# Mutating a minibinder against a PNK FHA domain

The target was a PNK FHA domain-containing protein from the fish group Euacanthomorphacea, and its sequence may represent just one domain. The binding site consisted mostly of loops, with several basic side chains alongside leucines and prolines.

Target sequence: MSGFDLVPVDGGDHVHLPPGKTVVGRGPFLGVSDKRVSRQHGLLENLNGQLRLKPIHLNPCFVQSSLSDDPRPLQKDSWHLLHHGDLFSLLPGRFIYEVVAVGREERTPRYSLPQMLCSPSPSNVEETNSPSSSPKQVC

Starting binder, a helical protein of 65 residues: QEEADDFINYVRDSAKERGYTYMTKALRDEIRETLKRRKNPTPEEFFILADIFIKKVAAISRALQ

Backbone model:
Amino acid sequence: MSGFDLVPVDGGDHVHLPPGKTVVGRGPFLGVSDKRVSRQHGLLENLNGQLRLKPIHLNPCFVQSSLSDDPRPLQKDSWHLLHHGDLFSLLPGRFIYEVVAVGREERTPRYSLPQMLCSPSPSNVEETNSPSSSPKQVC
Amino acid sequence: QEEADDFINYVRDSAKERGYTYMTKALRDEIRETLKRRKNPTPEEFFILADIFIKKVAAISRALQ
């Protein structure tokens, strides 16, 4: 099962999301003390490697395409899919998090750990100057 | 009502950022009554309501300054 981290865009500690459902909002999990953010502001769910956000409070959650774009509010009680690199926030322009996919992207059997081969030095492919992106080492 | 309290916090703290600090009990009661009538506002309605009440905090604050 793949995981996700929330990376604050203002700097600060990355927050690892546990599997399943996580309530996010004001409180110690995200380190948010602003009272405009509810303690039960949104619900994040990692479902089989797909992360989604449901605003669960009258005060909205937001998404934005890039840091320079205006945030737009999400509909309460509707799920919104979050992909790697997506941005969401708990106030307009504040408490903005980038979603970062982390961990192993395993489609292999879960009963053993052949992953050591995916971690070794990546130098077993030939590298040229222009296609530096083409090692076919996908696990 | 937890949602009403958090909305009141939103109005109060947003108005405070603009220099308006006086929110009366009557205004808080008006907010609660309004939210009872407007269940499940859309995000657009949320910001319209918030702006209305922030402006009322501003009017009260200006009258007391």

All structures and binding effects described here were inferred by computation, not observed. Each design was made from, and compared with, the best one so far, called the baseline. Residues belong to the binder unless identified as the target's.

## Design 1: Tyr10Phe

Incorporating Tyr10Phe was predicted to leave affinity about the same, and the baseline stayed. Either ring on helix 1 rested against target Arg36 and Leu91, suggesting that the tyrosine hydroxyl contributed little.

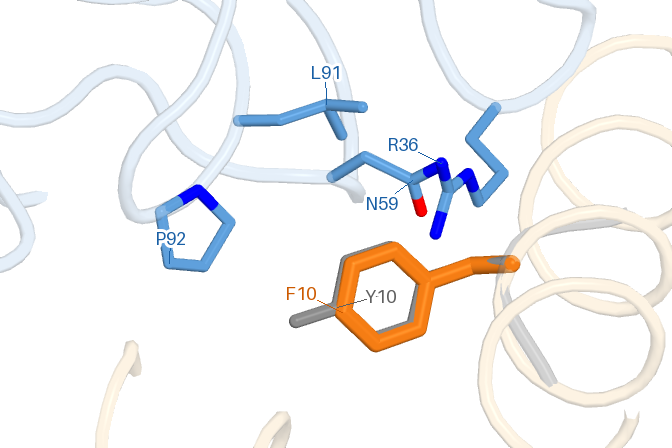
Tyr10Phe, with the old binder laid onto the new pose, showing the old side chain in gray, the new in orange, and target Arg36, Asn59, Leu91 and Pro92 in blue. These views use one predicted model apiece and draw its polar contacts as dashes; the text follows the consensus of the predictions, so the two can differ.

## Design 2: Asp13Glu/Pro43Phe

Benchmarked against the baseline, Asp13Glu/Pro43Phe ranked lower for predicted binding. Asp13 on helix 1 had lain against target Arg36, near the like-charged target Asp34, while Pro43 on helix 3 met target Pro73 and Gln75. Either larger replacement may have fitted poorly, but the variant could not be placed reliably.

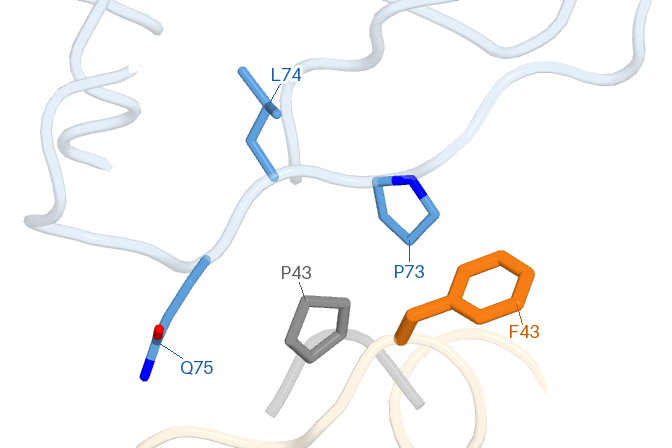
Pro43Phe beside target Pro73, Leu74 and Gln75.

## Design 3: Glu3Val/Glu17Val

When Glu3Val/Glu17Val was introduced, the baseline remained by far the better predicted binder. On helix 1, Glu3 had formed a salt bridge with target Lys76 and a hydrogen bond to the backbone of target Leu58, while Glu17 paired with target Arg36. No dependable pose emerged, but valine side chains can supply none of these polar interactions.

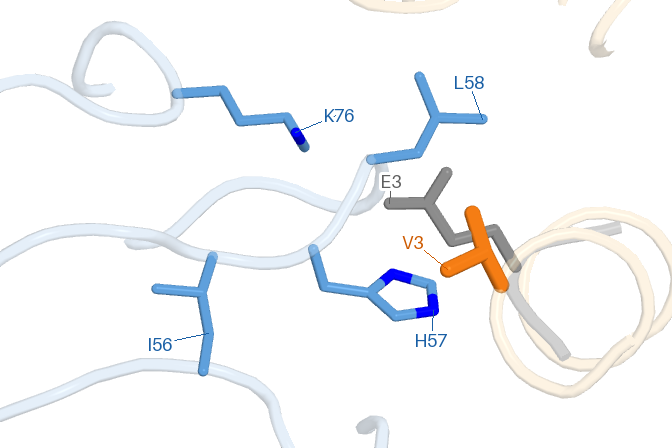
Glu3Val with target Ile56, His57, Leu58 and Lys76.

## Design 4: Tyr10Phe/Leu35Gln

As a result of Tyr10Phe/Leu35Gln, computed affinity decreased. The pose became uncertain. Because Tyr10Phe alone had been neutral, suspicion fell on helix 2, where polar glutamine replaced a leucine that had made hydrophobic contact with target Leu58.

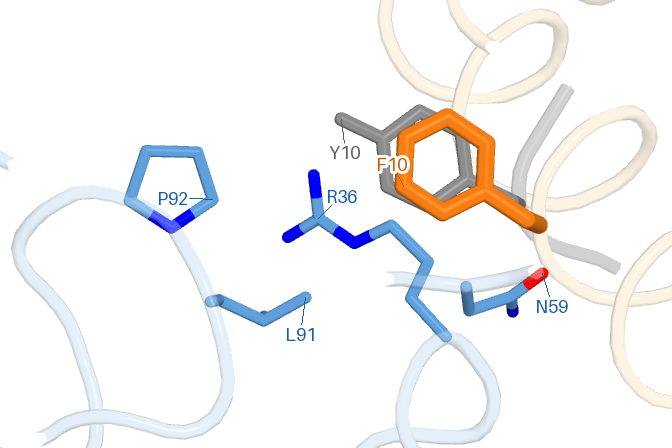
Tyr10Phe near target Arg36, Asn59, Leu91 and Pro92.

## Design 5: Glu17Gln/Phe47Tyr

With Glu17Gln/Phe47Tyr, the binder was expected to grip the target far less well. Glutamine removed a charge that had paired with target Arg36, and tyrosine added a hydroxyl to a helix 3 ring nestled against target Pro60, Phe62 and Pro73. Either could have been costly, and the new contacts were unresolved.

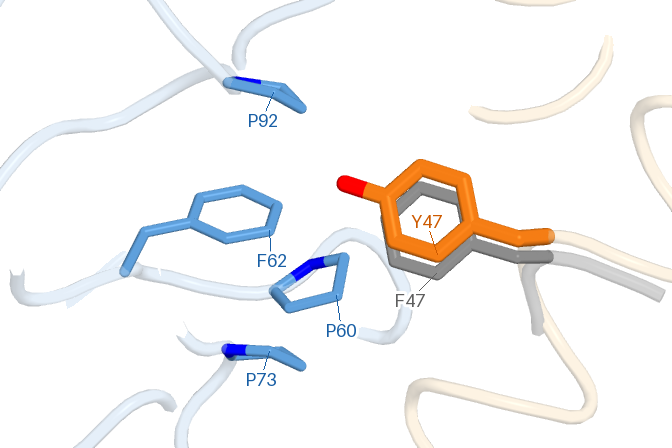
Phe47Tyr among target Pro60, Phe62, Pro73 and Pro92.

## Design 6: Glu3Ala/Asn9Pro

Placed in the baseline, Glu3Ala/Asn9Pro seemed highly unfavorable to modelled binding. No reliable arrangement was found. Alanine lacked the carboxylate that had reached target Lys76, and proline, replacing an asparagine that touched target Lys35, may have distorted helix 1 because it cannot donate a backbone hydrogen bond.

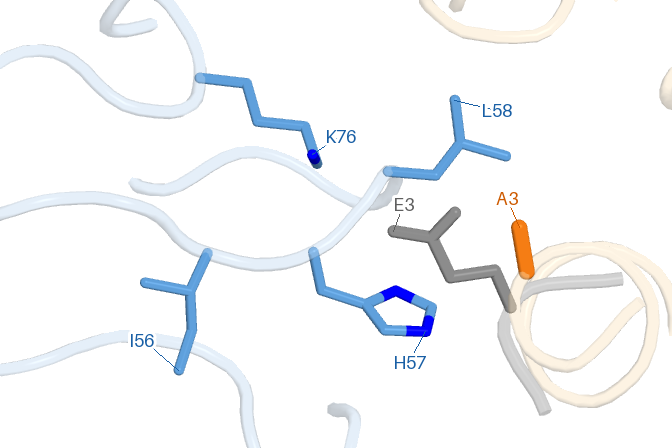
Glu3Ala beside target Ile56, His57, Leu58 and Lys76.

## Design 7: Tyr10His/Pro43Val

Incorporating Tyr10His/Pro43Val was predicted to reduce affinity sharply. Histidine offered target Arg36 and Leu91 a smaller, more polar ring than tyrosine or phenylalanine, while valine replaced the rigid proline next to target Pro73 and Gln75. The pose was uncertain, and the two effects could not be separated.

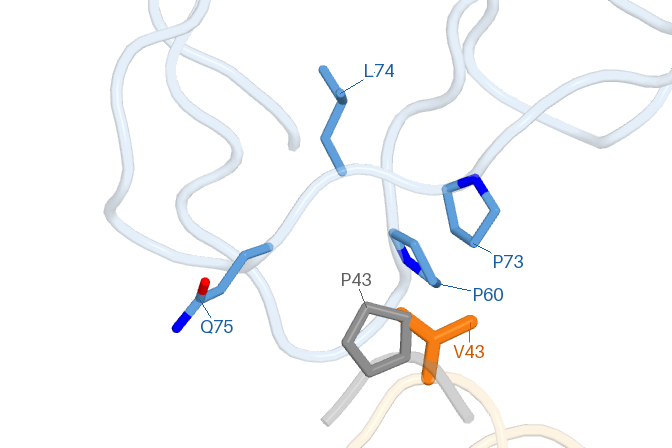
Pro43Val with target Pro60, Pro73, Leu74 and Gln75.

## Design 8: Asp6Asn

Compared with the baseline, Asp6Asn ranked far lower for computed binding. From helix 1, Asp6 had formed a salt bridge with target Arg26 and hydrogen bonds to target Ser38 and His57, while its backbone bonded to target Asn59. The variant had no trustworthy pose. Since asparagine is nearly the same size but neutral, this single mutation pointed to a need for the negative charge.

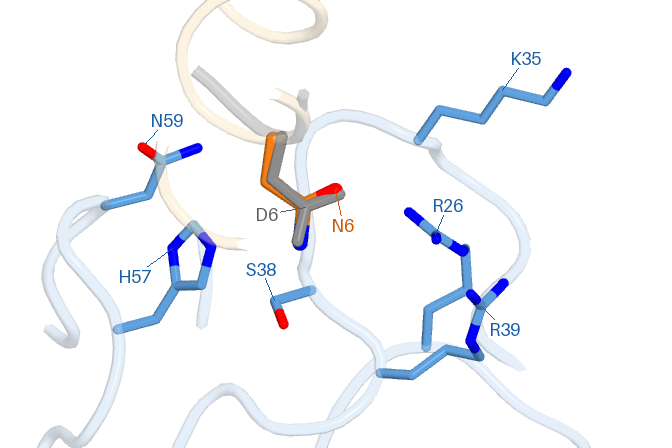
Asp6Asn among target Arg26, Ser38, His57 and Asn59.

## Design 9: Lys36Arg/Pro41Ile

When Lys36Arg/Pro41Ile was introduced, the baseline was far outperformed in predicted binding, and the variant replaced it. Binder position 36, on helix 2, made no persistent target contact with either side chain. Loop position 41 touched target Leu58 before and after. Isoleucine may have covered that leucine better, although neither mutation was tested alone.

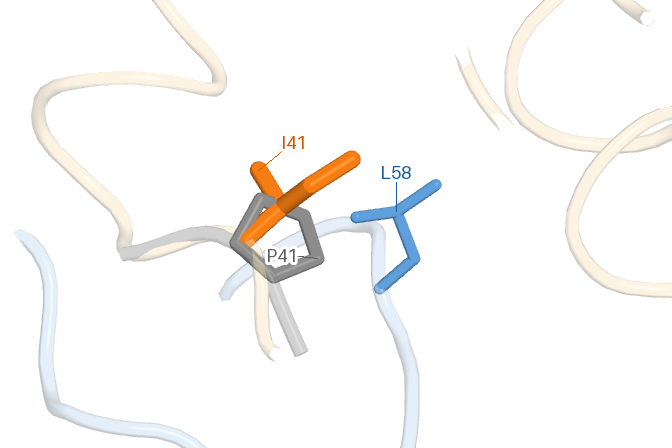
Pro41Ile next to target Leu58.

## Design 10: Glu2Arg

After Glu2Arg, computed affinity roughly held, and the mutation was not kept. On helix 1, a salt bridge with target Arg39 gave way to a glancing contact with target His57. That charge pair was apparently dispensable.

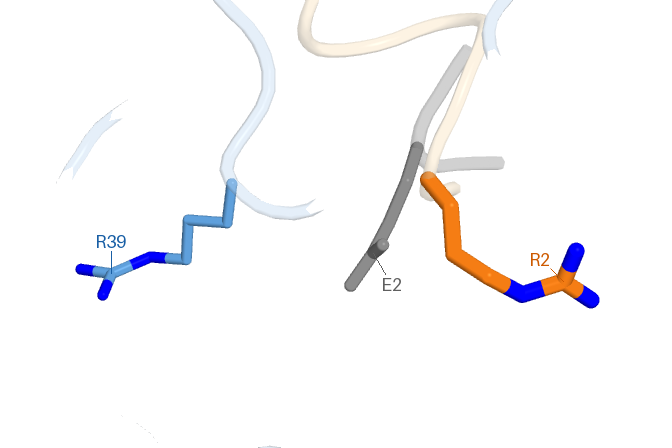
Glu2Arg with target Arg39.

## Design 11: Asn9Asp/Arg38Met

With Asn9Asp/Arg38Met, the binder's predicted grip was much weaker. Asn9 had rested against target Lys35, whereas aspartate only grazed target Lys35 and Arg36 despite its complementary charge. Binder loop position 38 had no lasting target contact in either form. Reduced packing or an indirect effect of the loop could have been responsible.

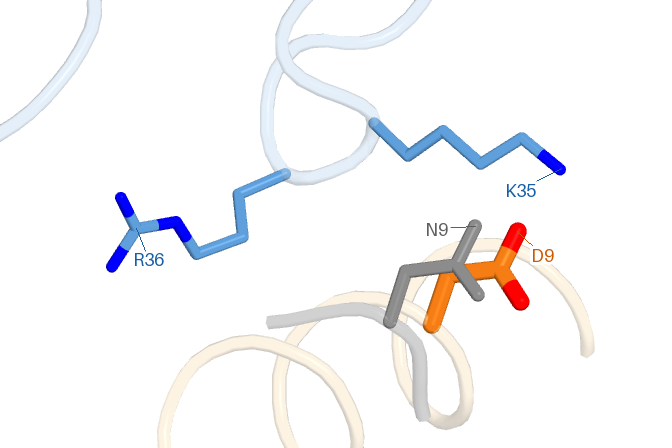
Asn9Asp beside target Lys35 and Arg36.

## Design 12: Leu35Arg/Phe47Met

Placed in the baseline, Leu35Arg/Phe47Met appeared strongly unfavorable to computed binding. Arg35 still lay against target Leu58, but Met47 kept only target Phe62, losing target Pro73 and Pro92. Elsewhere, Glu3 lost its hold on target Leu58 and Lys76. New contacts, from Ser14 to target Arg36 and from Pro43 to target Pro60, evidently did not compensate.

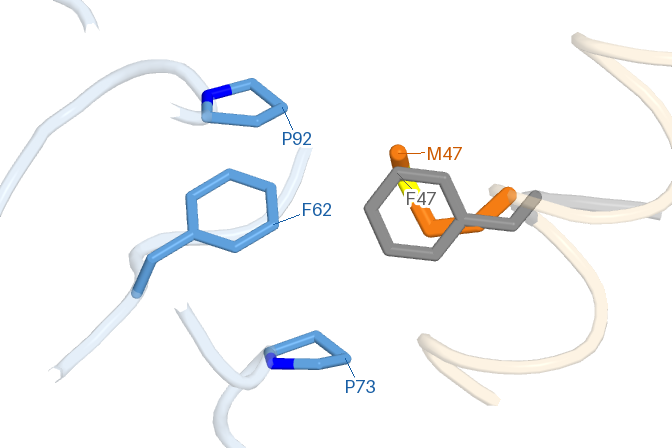
Phe47Met with target Phe62, Pro73 and Pro92.

## Design 13: Gln1Ser

Incorporating Gln1Ser was predicted to boost affinity, and it joined the baseline. Neither residue at the binder's amino terminus engaged the target consistently, so the contacts did not explain the gain.

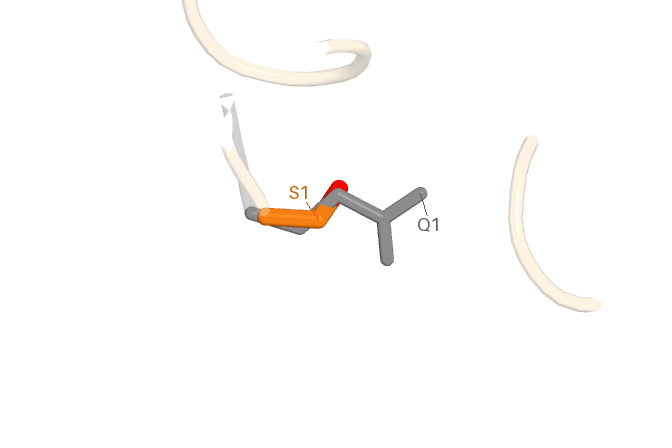
Gln1Ser, with no target residue near enough to be drawn.

## Design 14: Glu2Asn/Phe46Glu

When Glu2Asn/Phe46Glu was introduced, the baseline remained much the better binder in the predictions. Glu2 by then only brushed target His57, whereas Phe46 on helix 3 covered target Leu58, Asn59 and Pro60. The variant's placement was uncertain. Since position 2 had tolerated arginine, putting a charge against this largely nonpolar patch was the likelier cause.

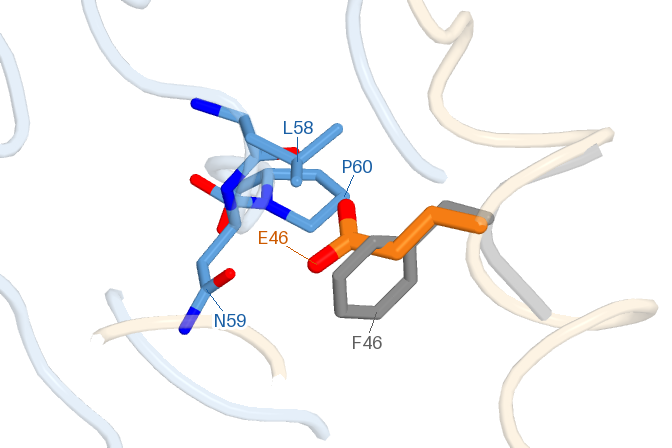
Phe46Glu, with the variant laid onto the earlier design's pose, beside target Leu58, Asn59 and Pro60.

## Design 15: Phe7Trp/Asp13Gln

As a result of Phe7Trp/Asp13Gln, modelled affinity fell steeply. No convincing pose remained. Phe7 on helix 1 had contacted target Leu58, where tryptophan may have been too bulky. Glutamine removed a like charge near target Asp34, but may also have disturbed packing against target Arg36.

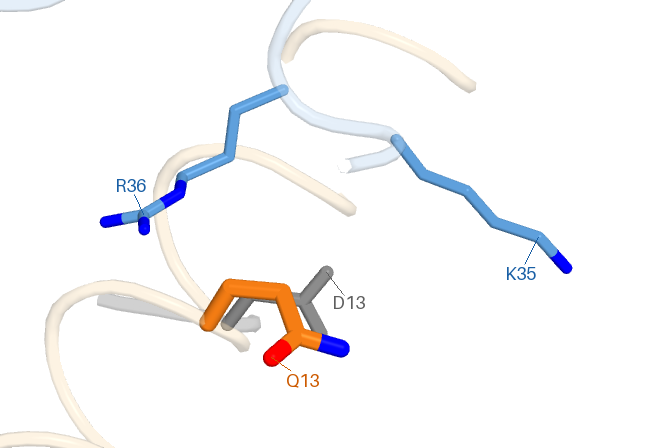
Asp13Gln near target Lys35 and Arg36.

## Design 16: Ser14Thr/Arg62Leu

With Ser14Thr/Arg62Leu, the binder was expected to grip the target better, and both mutations were carried forward. Ser14 on helix 1 had scarcely reached target Arg36, whereas threonine hydrogen-bonded to it. Binder position 62, on helix 3, had no stable target contact before or after. The new bond was a plausible explanation, though an indirect contribution from Leu62 remained possible.

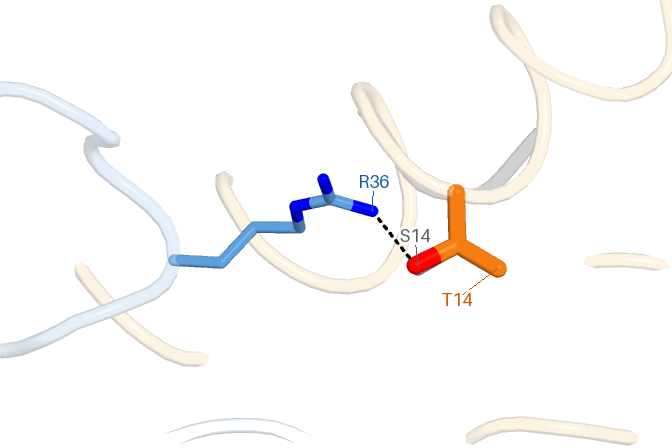
Ser14Thr beside target Arg36.

## Design 17: Asp6Glu/Glu17Gln

Placed in the baseline, Asp6Glu/Glu17Gln seemed very unfavorable to predicted binding. The complex could not be modelled with confidence. Glutamate kept the charge at position 6, but its extra methylene may have misaligned it with target Arg26 and His57. Glutamine could not preserve the salt bridges that Glu17 by then made with target Arg36 and Arg94.

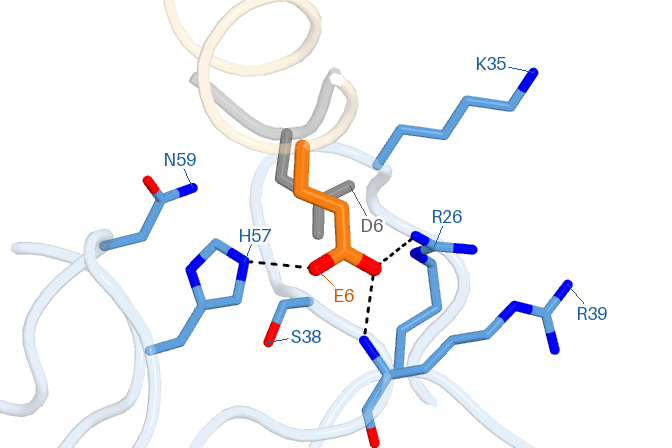
Asp6Glu among target Arg26, Ser38, His57 and Asn59.

## The resulting binder

Design 16 was the best overall, carrying Gln1Ser/Ser14Thr/Lys36Arg/Pro41Ile/Arg62Leu. It ranked far above the start for predicted binding, and its interface was modelled with confidence.

Final sequence: SEEADDFINYVRDTAKERGYTYMTKALRDEIRETLRRRKNITPEEFFILADIFIKKVAAISLALQ

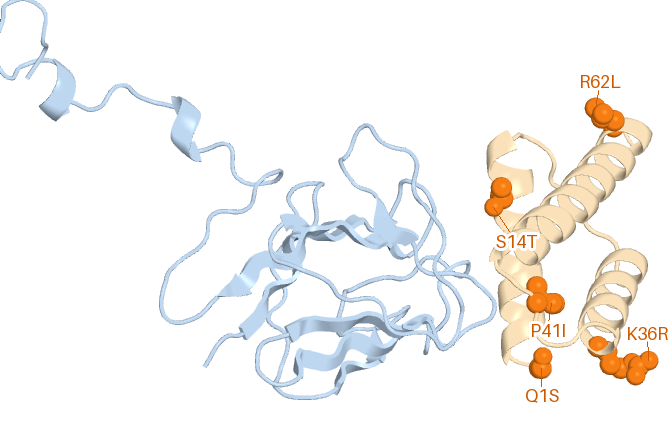
The whole final complex, with the target pale blue, the binder pale orange and side chains that differ from the start as orange spheres.

## What this target wants from a binder

The predictions favored acidic side chains on helix 1 facing the target's basic loops. The clearest case was Asp6, paired with target Arg26. Glu3, reaching target Lys76, and Glu17, reaching target Arg36 and Arg94, also seemed worth keeping, although they were changed only in double mutants. Around target Arg36, the favored arrangement included tyrosine or phenylalanine at position 10 and a hydrogen-bonding threonine at 14.

They also favored hydrophobic cover for target Leu58, supplied by Phe7, Leu35, Ile41 and Phe46. Next to this cluster, Pro43 met target Pro73, and Phe47 spanned target Phe62 and the neighboring prolines.

The change most clearly to avoid was neutralizing Asp6. Evidence from paired mutations also argued against lengthening it, putting proline within helix 1, introducing polar or charged groups at the hydrophobic contacts, and enlarging positions 7, 13 or 43.